The target is prophage pi2 protein 38, or possibly one domain of it.

Target sequence: MMLTELASAIKKAGFNNLAYRRFLPGKRVPTPFVVYYEDETQAIYADNTCYFAYAGITVELYTDKKMPVEEEKLEAVFRQHQWAFVKTELFVESEQLILIKYELEGL

Starting minibinder sequence: SLSLAERIARLQETERQYLEGAAKHIADAKRNPKITPEIFEETMAKFAQMLRKIRSLIQQLKEMLAAQ

Backbone model:
């Protein structure tokens, strides 16, 4: 899987507010918005020992309320491309946003 | 690009490496007083979380392969 293919597929699915890593500081971006990036920190560290490194890709969906239709739109993209993922839901208190974090099988 | 079978094998190798790392951490905790019970439990939880992720990804790919 290449990041350009991932970004193109997400945009084609109707996610117009899409950024690599982050949106520019100070810019207010309407929800729903999506951020994607390579996860370079899949290693486990203990007592200055690194046990593993695993490179993955993370896709973050931000919404201002629970929006299952937007989640399904994005997940359908992943299924259509045979991109396996795990899904975690978080609440970002400082922004009052729901974050759905998709951790995709790596490159 | 890798086949589904090759992607599964790659993730299975990663799973084996995490299992080996967890076993090494268990052994290290018995010998190293700097690894407090709190550090041990936190680190083992990280291994468990990553193993759950890897196993879920492997299962999804196996289901994709079986559907071909």
């Amino acid at each position: 899987m290449m990041l350009t293919e991932l970004a193109s597929a997400i945009k084609k699915a109707g996610f117009n507010n899409l950024a690599y890593r982050r949106f520019l500081p100070g810019k207010r971006v309407p929800t729903p918005f999506v951020v994607y990036y390579e996860d370079e920190t899949q290693a486990i560290y203990a007592d200055n020992t690194c046990y593993f490194a695993y490179a993955g890709i993370t896709v973050e969906l931000y919404t201002d309320k629970k929006m299952p239709v937007e989640e399904e739109k994005l997940e359908a993209v992943f299924r259509q491309h045979q991109w396996a993922f795990v899904k975690t839901e978080l609440f970002v208190e400082s922004e009052q946003l729901i974050l759905i974090k998709y951790e995709l099988e790596g490159l | 690009s890798l086949s589904l079978a090759e992607r599964i094998a790659r993730l299975q190798e990663t799973e084996r490496q995490y299992l080996e790392g967890a076993a090494k951490h268990i052994a290290d905790a018995k010998r190293n007083p700097k690894i407090t019970p709190e550090i041990f439990e936190e680190t083992m939880a990280k291994f468990a979380q990553m193993l759950r992720k890897i196993r879920s990804l492997i299962q999804q790919l196996k289901e994709m392969l079986a559907a071909q």

Every structure and every effect on binding described here is a computed prediction, and none has been measured.

Do the binder substitutions L11->Q, L61->H and Q68->L raise, lower or preserve binding to the target?

Prediction: They lower it sharply. L11, in the binder's first helix, lies against target Y54 and E105, and L61, in the second, against target A84 and E105. Their replacements make backbone hydrogen bonds but give up some of that packing, while position 68 stays marginal. Burying polar groups in place of leucine is plausibly a poor trade, though no single substitution can be blamed. The starting design remains the parent sequence.

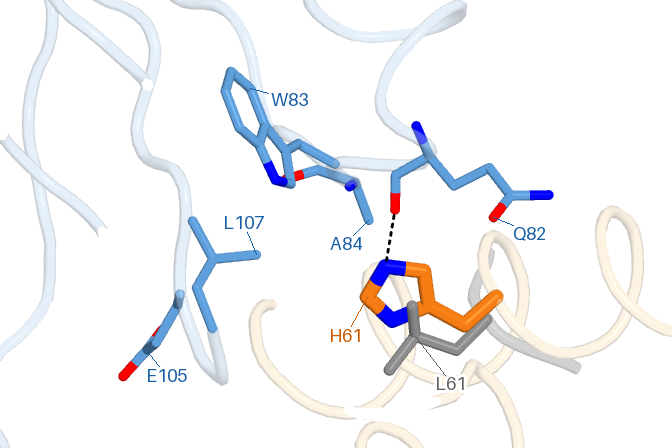
L61->H beside target Q82, A84 and E105, with the old side chain gray, the new one orange and target residues blue. Only one of the repeated predictions is pictured each time, with dashes for its possible hydrogen bonds; a bond that most other predictions lack is treated as absent in the text.

Relative to the parent sequence, is a variant with H25->V and K46->E a tighter or a looser binder?

Prediction: Neither; affinity is about the same. Position 25, in the first helix, exchanges target A46 for Y51. Position 46, in the second, rests against target I44 with either charge, perhaps through the carbon stem that lysine and glutamate share. Neither substitution is kept.

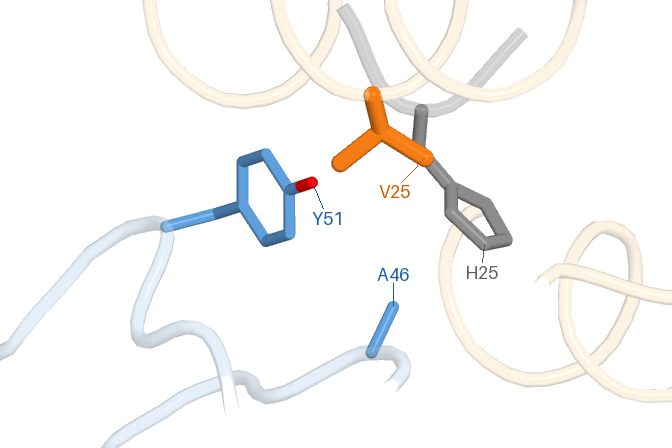
H25->V with target A46 and Y51.

Is binding gained or reduced with L4->I, K34->Y and L61->A?

Prediction: Greatly reduced. Binder positions 4 and 34 only graze the target before and after. Alanine at 61, however, is too short to keep leucine's contacts with target A84 and E105, making it the likeliest cause. The parent sequence stands.

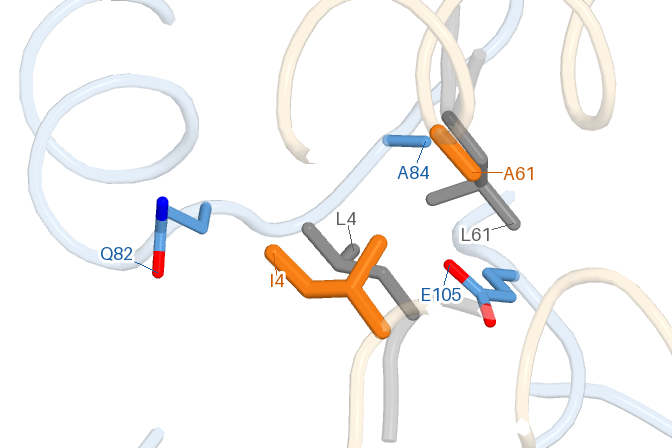
L61->A and L4->I with target Q82, A84 and E105.

Would K24->F with L57->K improve, impair or maintain binding?

Prediction: Likely impairs it severely, and the variant cannot be placed reliably on the target. In the parent sequence, K24 is peripheral, whereas L57 in the second helix covers target A84, F85 and V86. A charge on that largely nonpolar stretch of strand is probably costly. The pair is dropped.

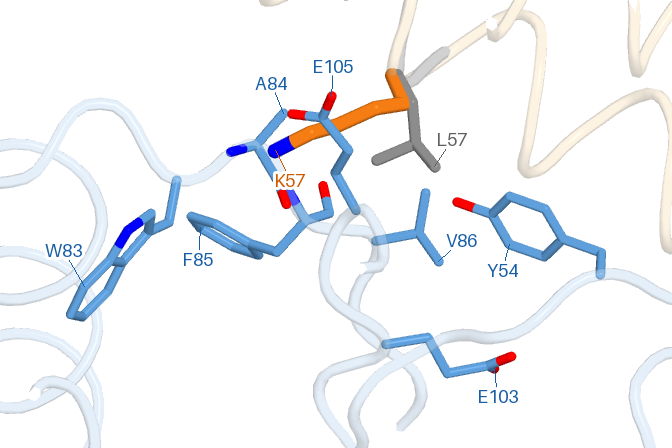
L57->K, with the variant overlaid on the parent sequence's pose, near target A84, F85 and V86.

Suppose someone swaps in R7->L and F47->W. Is that an upgrade for binding?

Prediction: No, a large downgrade, with no dependable binding geometry. Binder R7 forms a salt bridge with target E105 and a hydrogen bond to the target's Q82 backbone, neither of which a leucine side chain can supply. Binder F47 fits against target I44 and Y51, where tryptophan may be too bulky. Either could be responsible, and both are discarded.

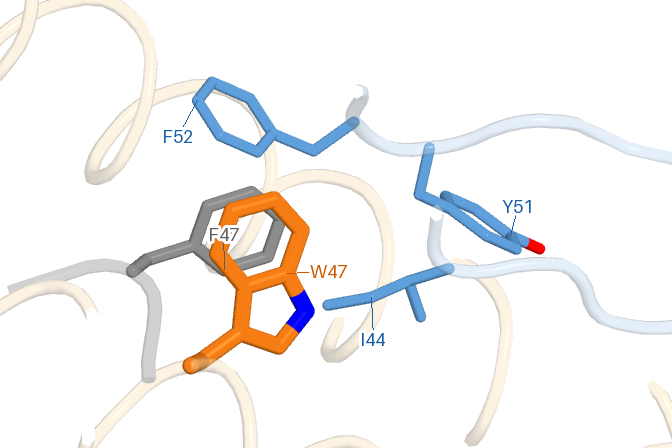
F47->W with target I44, Y51 and F52.

Do N32->D and F47->M raise, lower or preserve binding?

Prediction: They roughly preserve it. In the binder's loop, N32 gives up its hydrogen bond to target D47 and becomes a nearby like charge, at no evident net cost. Methionine at 47 still reaches target I44 and Y51, suggesting that a ring is optional there. The parent sequence is unchanged.

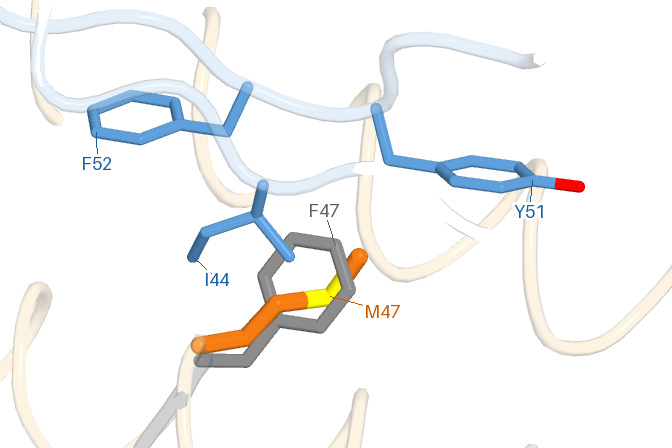
F47->M with target I44, Y51 and F52.

With N32->Y and M64->N, is the binder tighter or looser than the parent sequence?

Prediction: Looser. Tyrosine at 32 makes no lasting contact with the target. M64, near the end of the second helix, spans target Q82 and A84, but the shorter, polar asparagine reaches only Q82. Since the previous round tolerates losing the N32 hydrogen bond, position 64 is the stronger suspect. Neither substitution is retained.

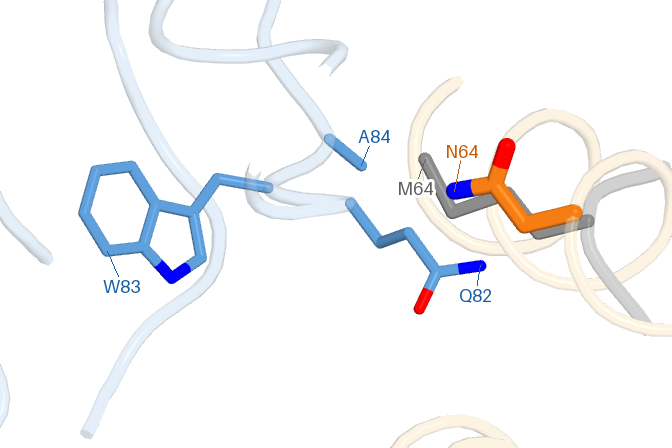
M64->N with target Q82, W83 and A84.

Is binding gained or reduced with Q17->I and L61->Y?

Prediction: Reduced. Isoleucine turns a glancing contact with target F52 into real packing. Tyrosine at 61 keeps target A84 and E105 and adds a hydrogen bond to E105, while binder R7 loses its salt bridge to that residue. The hydroxyl may fit poorly among the groups around E105, despite the new bond. The variant is set aside.

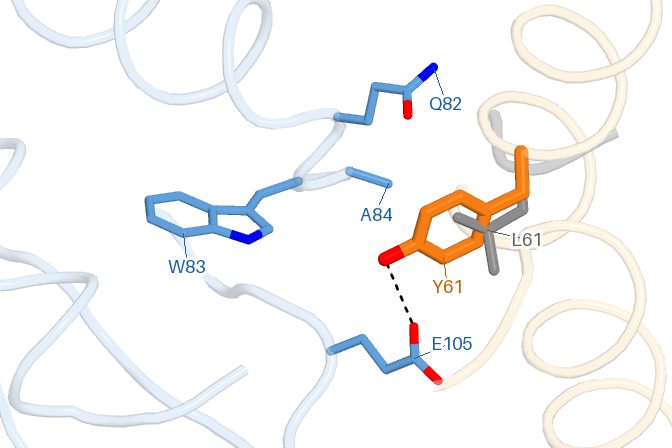
L61->Y with target Q82, A84 and E105.

Would M64->V alone improve, impair or maintain binding?

Prediction: Likely impairs it. Like asparagine, valine keeps target Q82 and loses A84. Nonpolar character alone is thus insufficient, and methionine's length may matter, as may its greater ease in forming a helix. M64 stays.

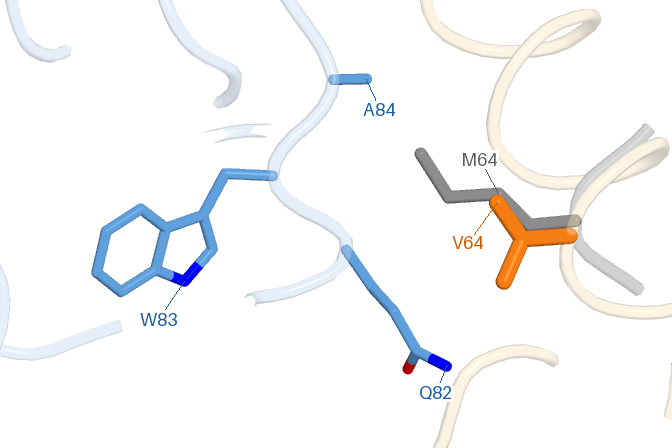
M64->V with target Q82, W83 and A84.

Suppose someone swaps in only K46->E. Is that an upgrade?

Prediction: No, more of a wash. Both side chains lean on target I44, and reversing the charge has little effect, as expected for a contact with an uncharged, nonpolar residue. The parent sequence keeps its lysine.

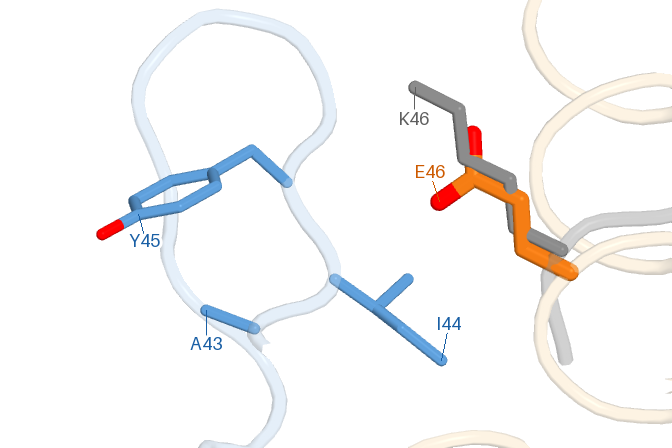
K46->E with target A43, I44 and Y45.

Do Q17->R and L61->Y raise, lower or preserve binding?

Prediction: They lower it. Arginine, like isoleucine, settles against target F52. Tyrosine again bonds to target E105, now also to the A84 backbone, and binder R7 again loses its salt bridge. A similar result with very different residues at 17 points toward the shared tyrosine. Both substitutions are dropped.

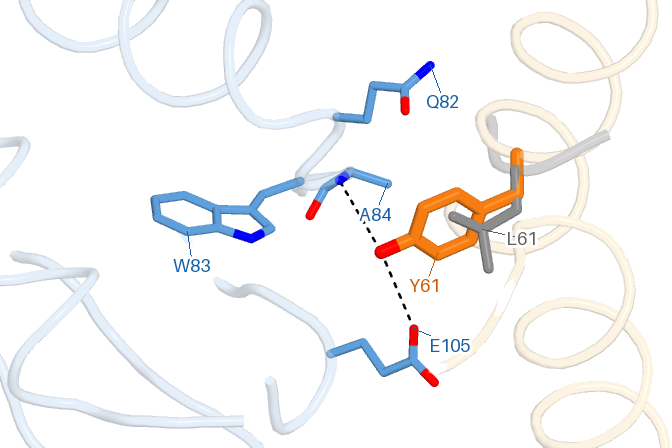
L61->Y with target Q82, W83, A84 and E105.

Is a variant carrying N32->E, K46->R and Q60->L tighter or looser than the parent sequence?

Prediction: Much looser. Glutamate at 32 puts a like charge near target D47, as the tolerated aspartate does. Arginine at 46 keeps target I44 and adds a hydrogen bond to the A43 backbone. Binder Q60 lies against target A84 and bonds to the F85 backbone, but leucine cannot make that bond and hardly reaches either residue. That loss seems the best explanation, and the parent sequence stands.

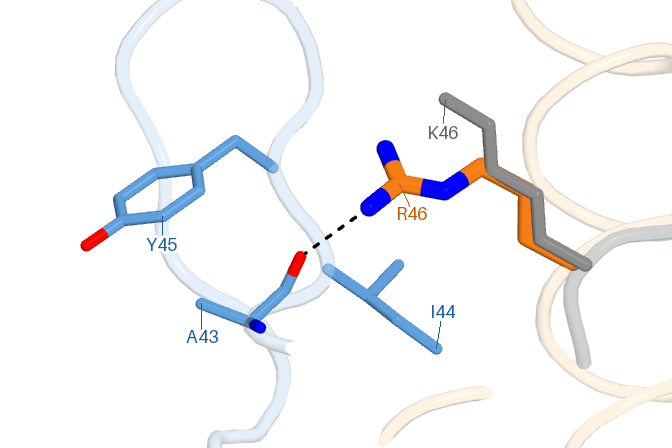
K46->R with target A43, I44 and Y45.

Is binding gained or reduced with Q17->F and Q60->P?

Prediction: Greatly reduced, with no trustworthy model of the complex. Q17 only skims target F52 in the parent sequence, and the phenylalanine's effect is unknown. Proline at 60 removes the amide that bonds to target F85 and probably distorts the second helix too. Neither is adopted.

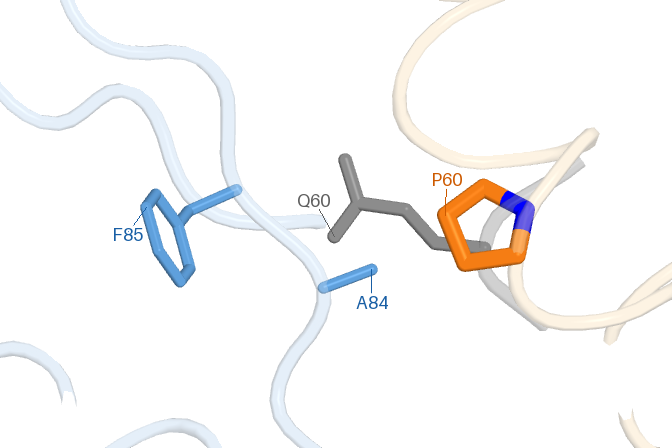
Q60->P, with the variant overlaid on the parent sequence's pose, near target A84 and F85.

Would F47->L with L61->F improve, impair or maintain binding?

Prediction: Likely maintains it. Leucine at 47 holds target I44 but loses Y51. Phenylalanine at 61 keeps target A84 and E105 and extends to G106. Binder R7 loses its salt bridge here too, so that loss alone is unlikely to explain the tyrosine rounds. Position 61 seems to prefer a sizeable, wholly nonpolar side chain. The parent sequence is unchanged.

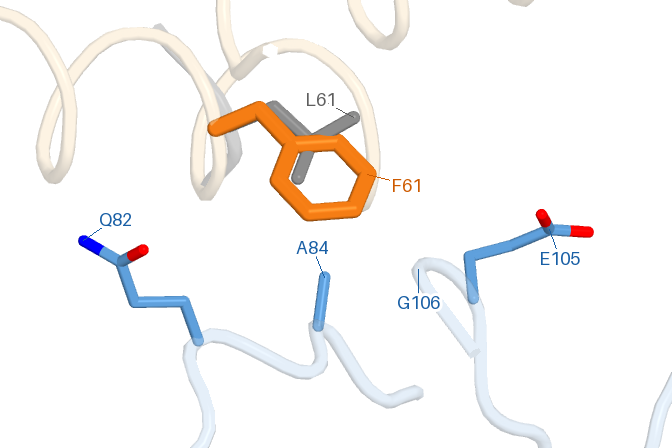
L61->F with target A84, E105 and G106.

Suppose someone swaps in G21->E and K46->I. Is that an upgrade?

Prediction: No, about even. Glutamate reaches from the first helix to target Y51 and F52, which glycine leaves almost untouched. Isoleucine at 46 meets target I44 as lysine does, while binder Y18 shifts from target I44 to Y54. The added contact brings no net gain, and neither substitution is kept.

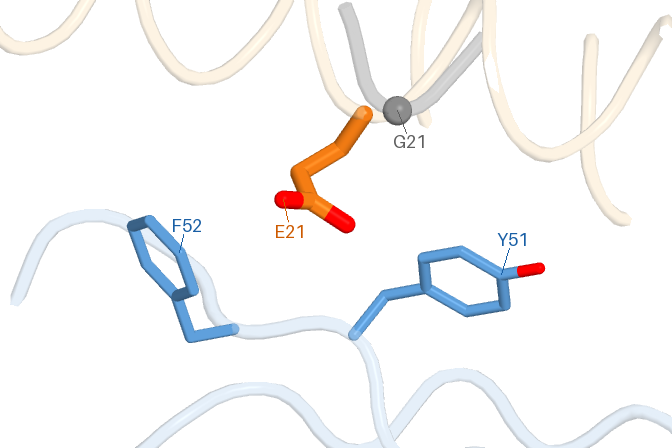
G21->E with target Y51 and F52.

Do T14->V, E20->Q and K46->E raise, lower or preserve binding?

Prediction: They raise it. Binder T14 rests against target Y54, and valine, with a methyl in place of the hydroxyl, meets both F52 and Y54. Position 20 stays off the interface, and position 46 stays on target I44. Since K46->E alone is neutral, a more nonpolar contact with the rings is an attractive explanation. Still, threonine also reaches target F52 in several earlier variants, and E20->Q could contribute. All three substitutions enter the parent sequence.

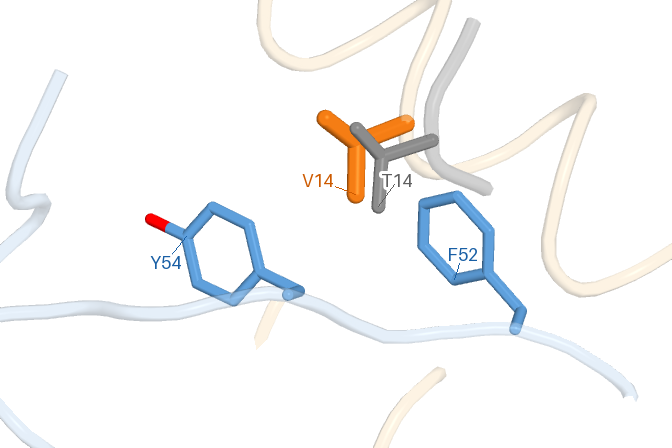
T14->V with target F52 and Y54.

Relative to this new parent sequence, is the Y18->N variant tighter or looser?

Prediction: Tighter. Y18, in the first helix, now touches target I44, F52 and Y54, whereas asparagine touches only F52. Around it, binder D28 gains target Y51, M50 gains F52 and K53 gains Y54, while binder H25 loses a hydrogen bond to target Y51 and I54 loses Y54. Removing the bulky ring may let the helices seat better, although the contacts do not settle the reason. Y18->N is carried forward.

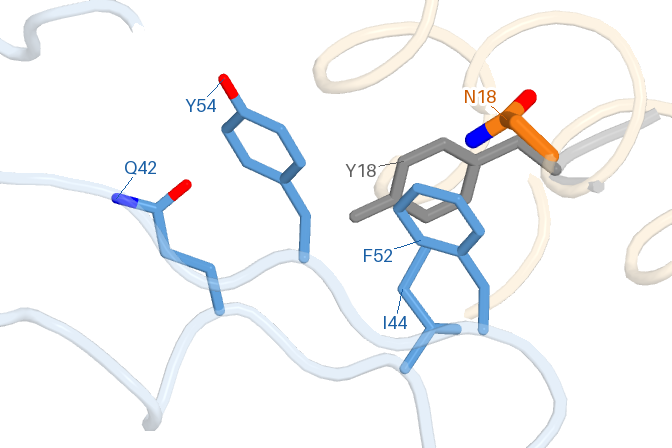
Y18->N with target I44, F52 and Y54.

Is binding gained or reduced with H25->V and K34->N?

Prediction: Gained. Valine lies against target Y51, as histidine does in the current parent sequence. In the loop, K34 merely rests against target D47, while asparagine also hydrogen-bonds to it. Binder I35 picks up target A46 and F47 picks up F52, though L57 loses V86. The new bond may steady the loop, but H25->V, neutral in an earlier pairing, could also help in this setting. Both join the parent sequence.

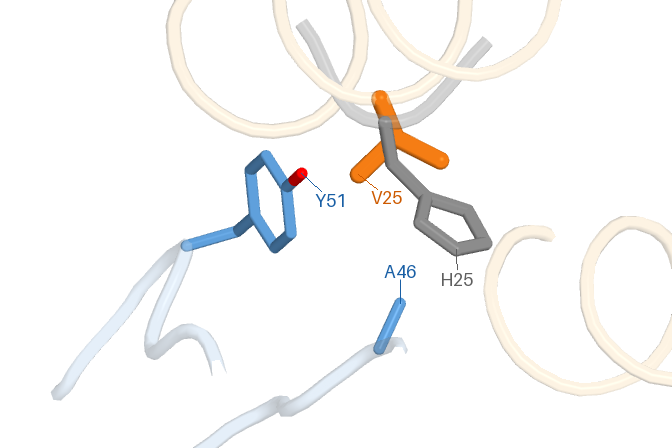
H25->V with target A46 and Y51.

Would V25->F, E46->K and L57->F improve, impair or maintain binding?

Prediction: Likely maintains it. Phenylalanine at 25 adds target A46 to Y51, and position 46 stays on target I44. Phenylalanine at 57 retains target A84, F85 and E105 and spreads to Y54, E103 and L104. Larger nonpolar side chains appear to fit, but their wider contact yields no net gain, so the parent sequence stands.

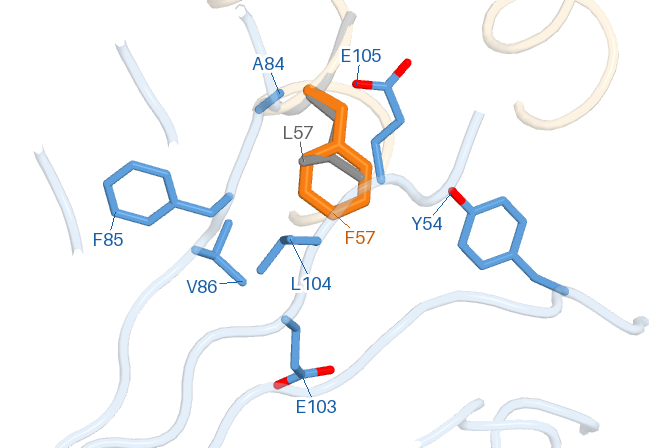
L57->F with target Y54, A84, F85, E103, L104 and E105.

The best design overall carries T14->V, Y18->N, E20->Q, H25->V, K34->N and K46->E. It is predicted to bind far better than the starting design, with a confidently modelled interface.

Final sequence: SLSLAERIARLQEVERQNLQGAAKVIADAKRNPNITPEIFEETMAEFAQMLRKIRSLIQQLKEMLAAQ

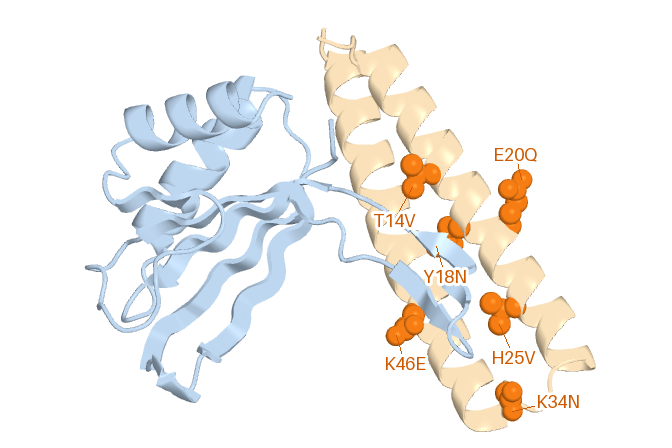
The final complex, with the target pale blue, the binder pale orange and the side chains that differ from the start shown as orange spheres.

The predictions favor a binder that covers the target's A84 to V86 stretch and neighboring E105 with sizeable nonpolar side chains: leucine or phenylalanine at 57 and 61, with methionine at 64 beside target Q82. They also favor keeping binder Q60 for the target's F85 backbone and R7 for its Q82 backbone and E105. Binder L11, against target Y54 and E105, and K53, salt-bridged to target E103, complete this region.

At the target's aromatic patch of Y51, F52 and Y54, the favored design uses compact side chains: V14, N18 and V25. Binder position 47 accepts phenylalanine, methionine or leucine against target I44, position 46 tolerates either charge or isoleucine, and loop asparagines at 32 and 34 offer hydrogen bonds to target D47.

The predictions disfavor tyrosine at 18 and shorter side chains at 64. With less certainty, because these come in combinations, they also disfavor a charge at 57, a small or polar residue at 61, leucine or proline at 60, glutamine at 11, and leucine at 7 paired with tryptophan at 47. Extra contacts alone are no sure route to better predicted binding.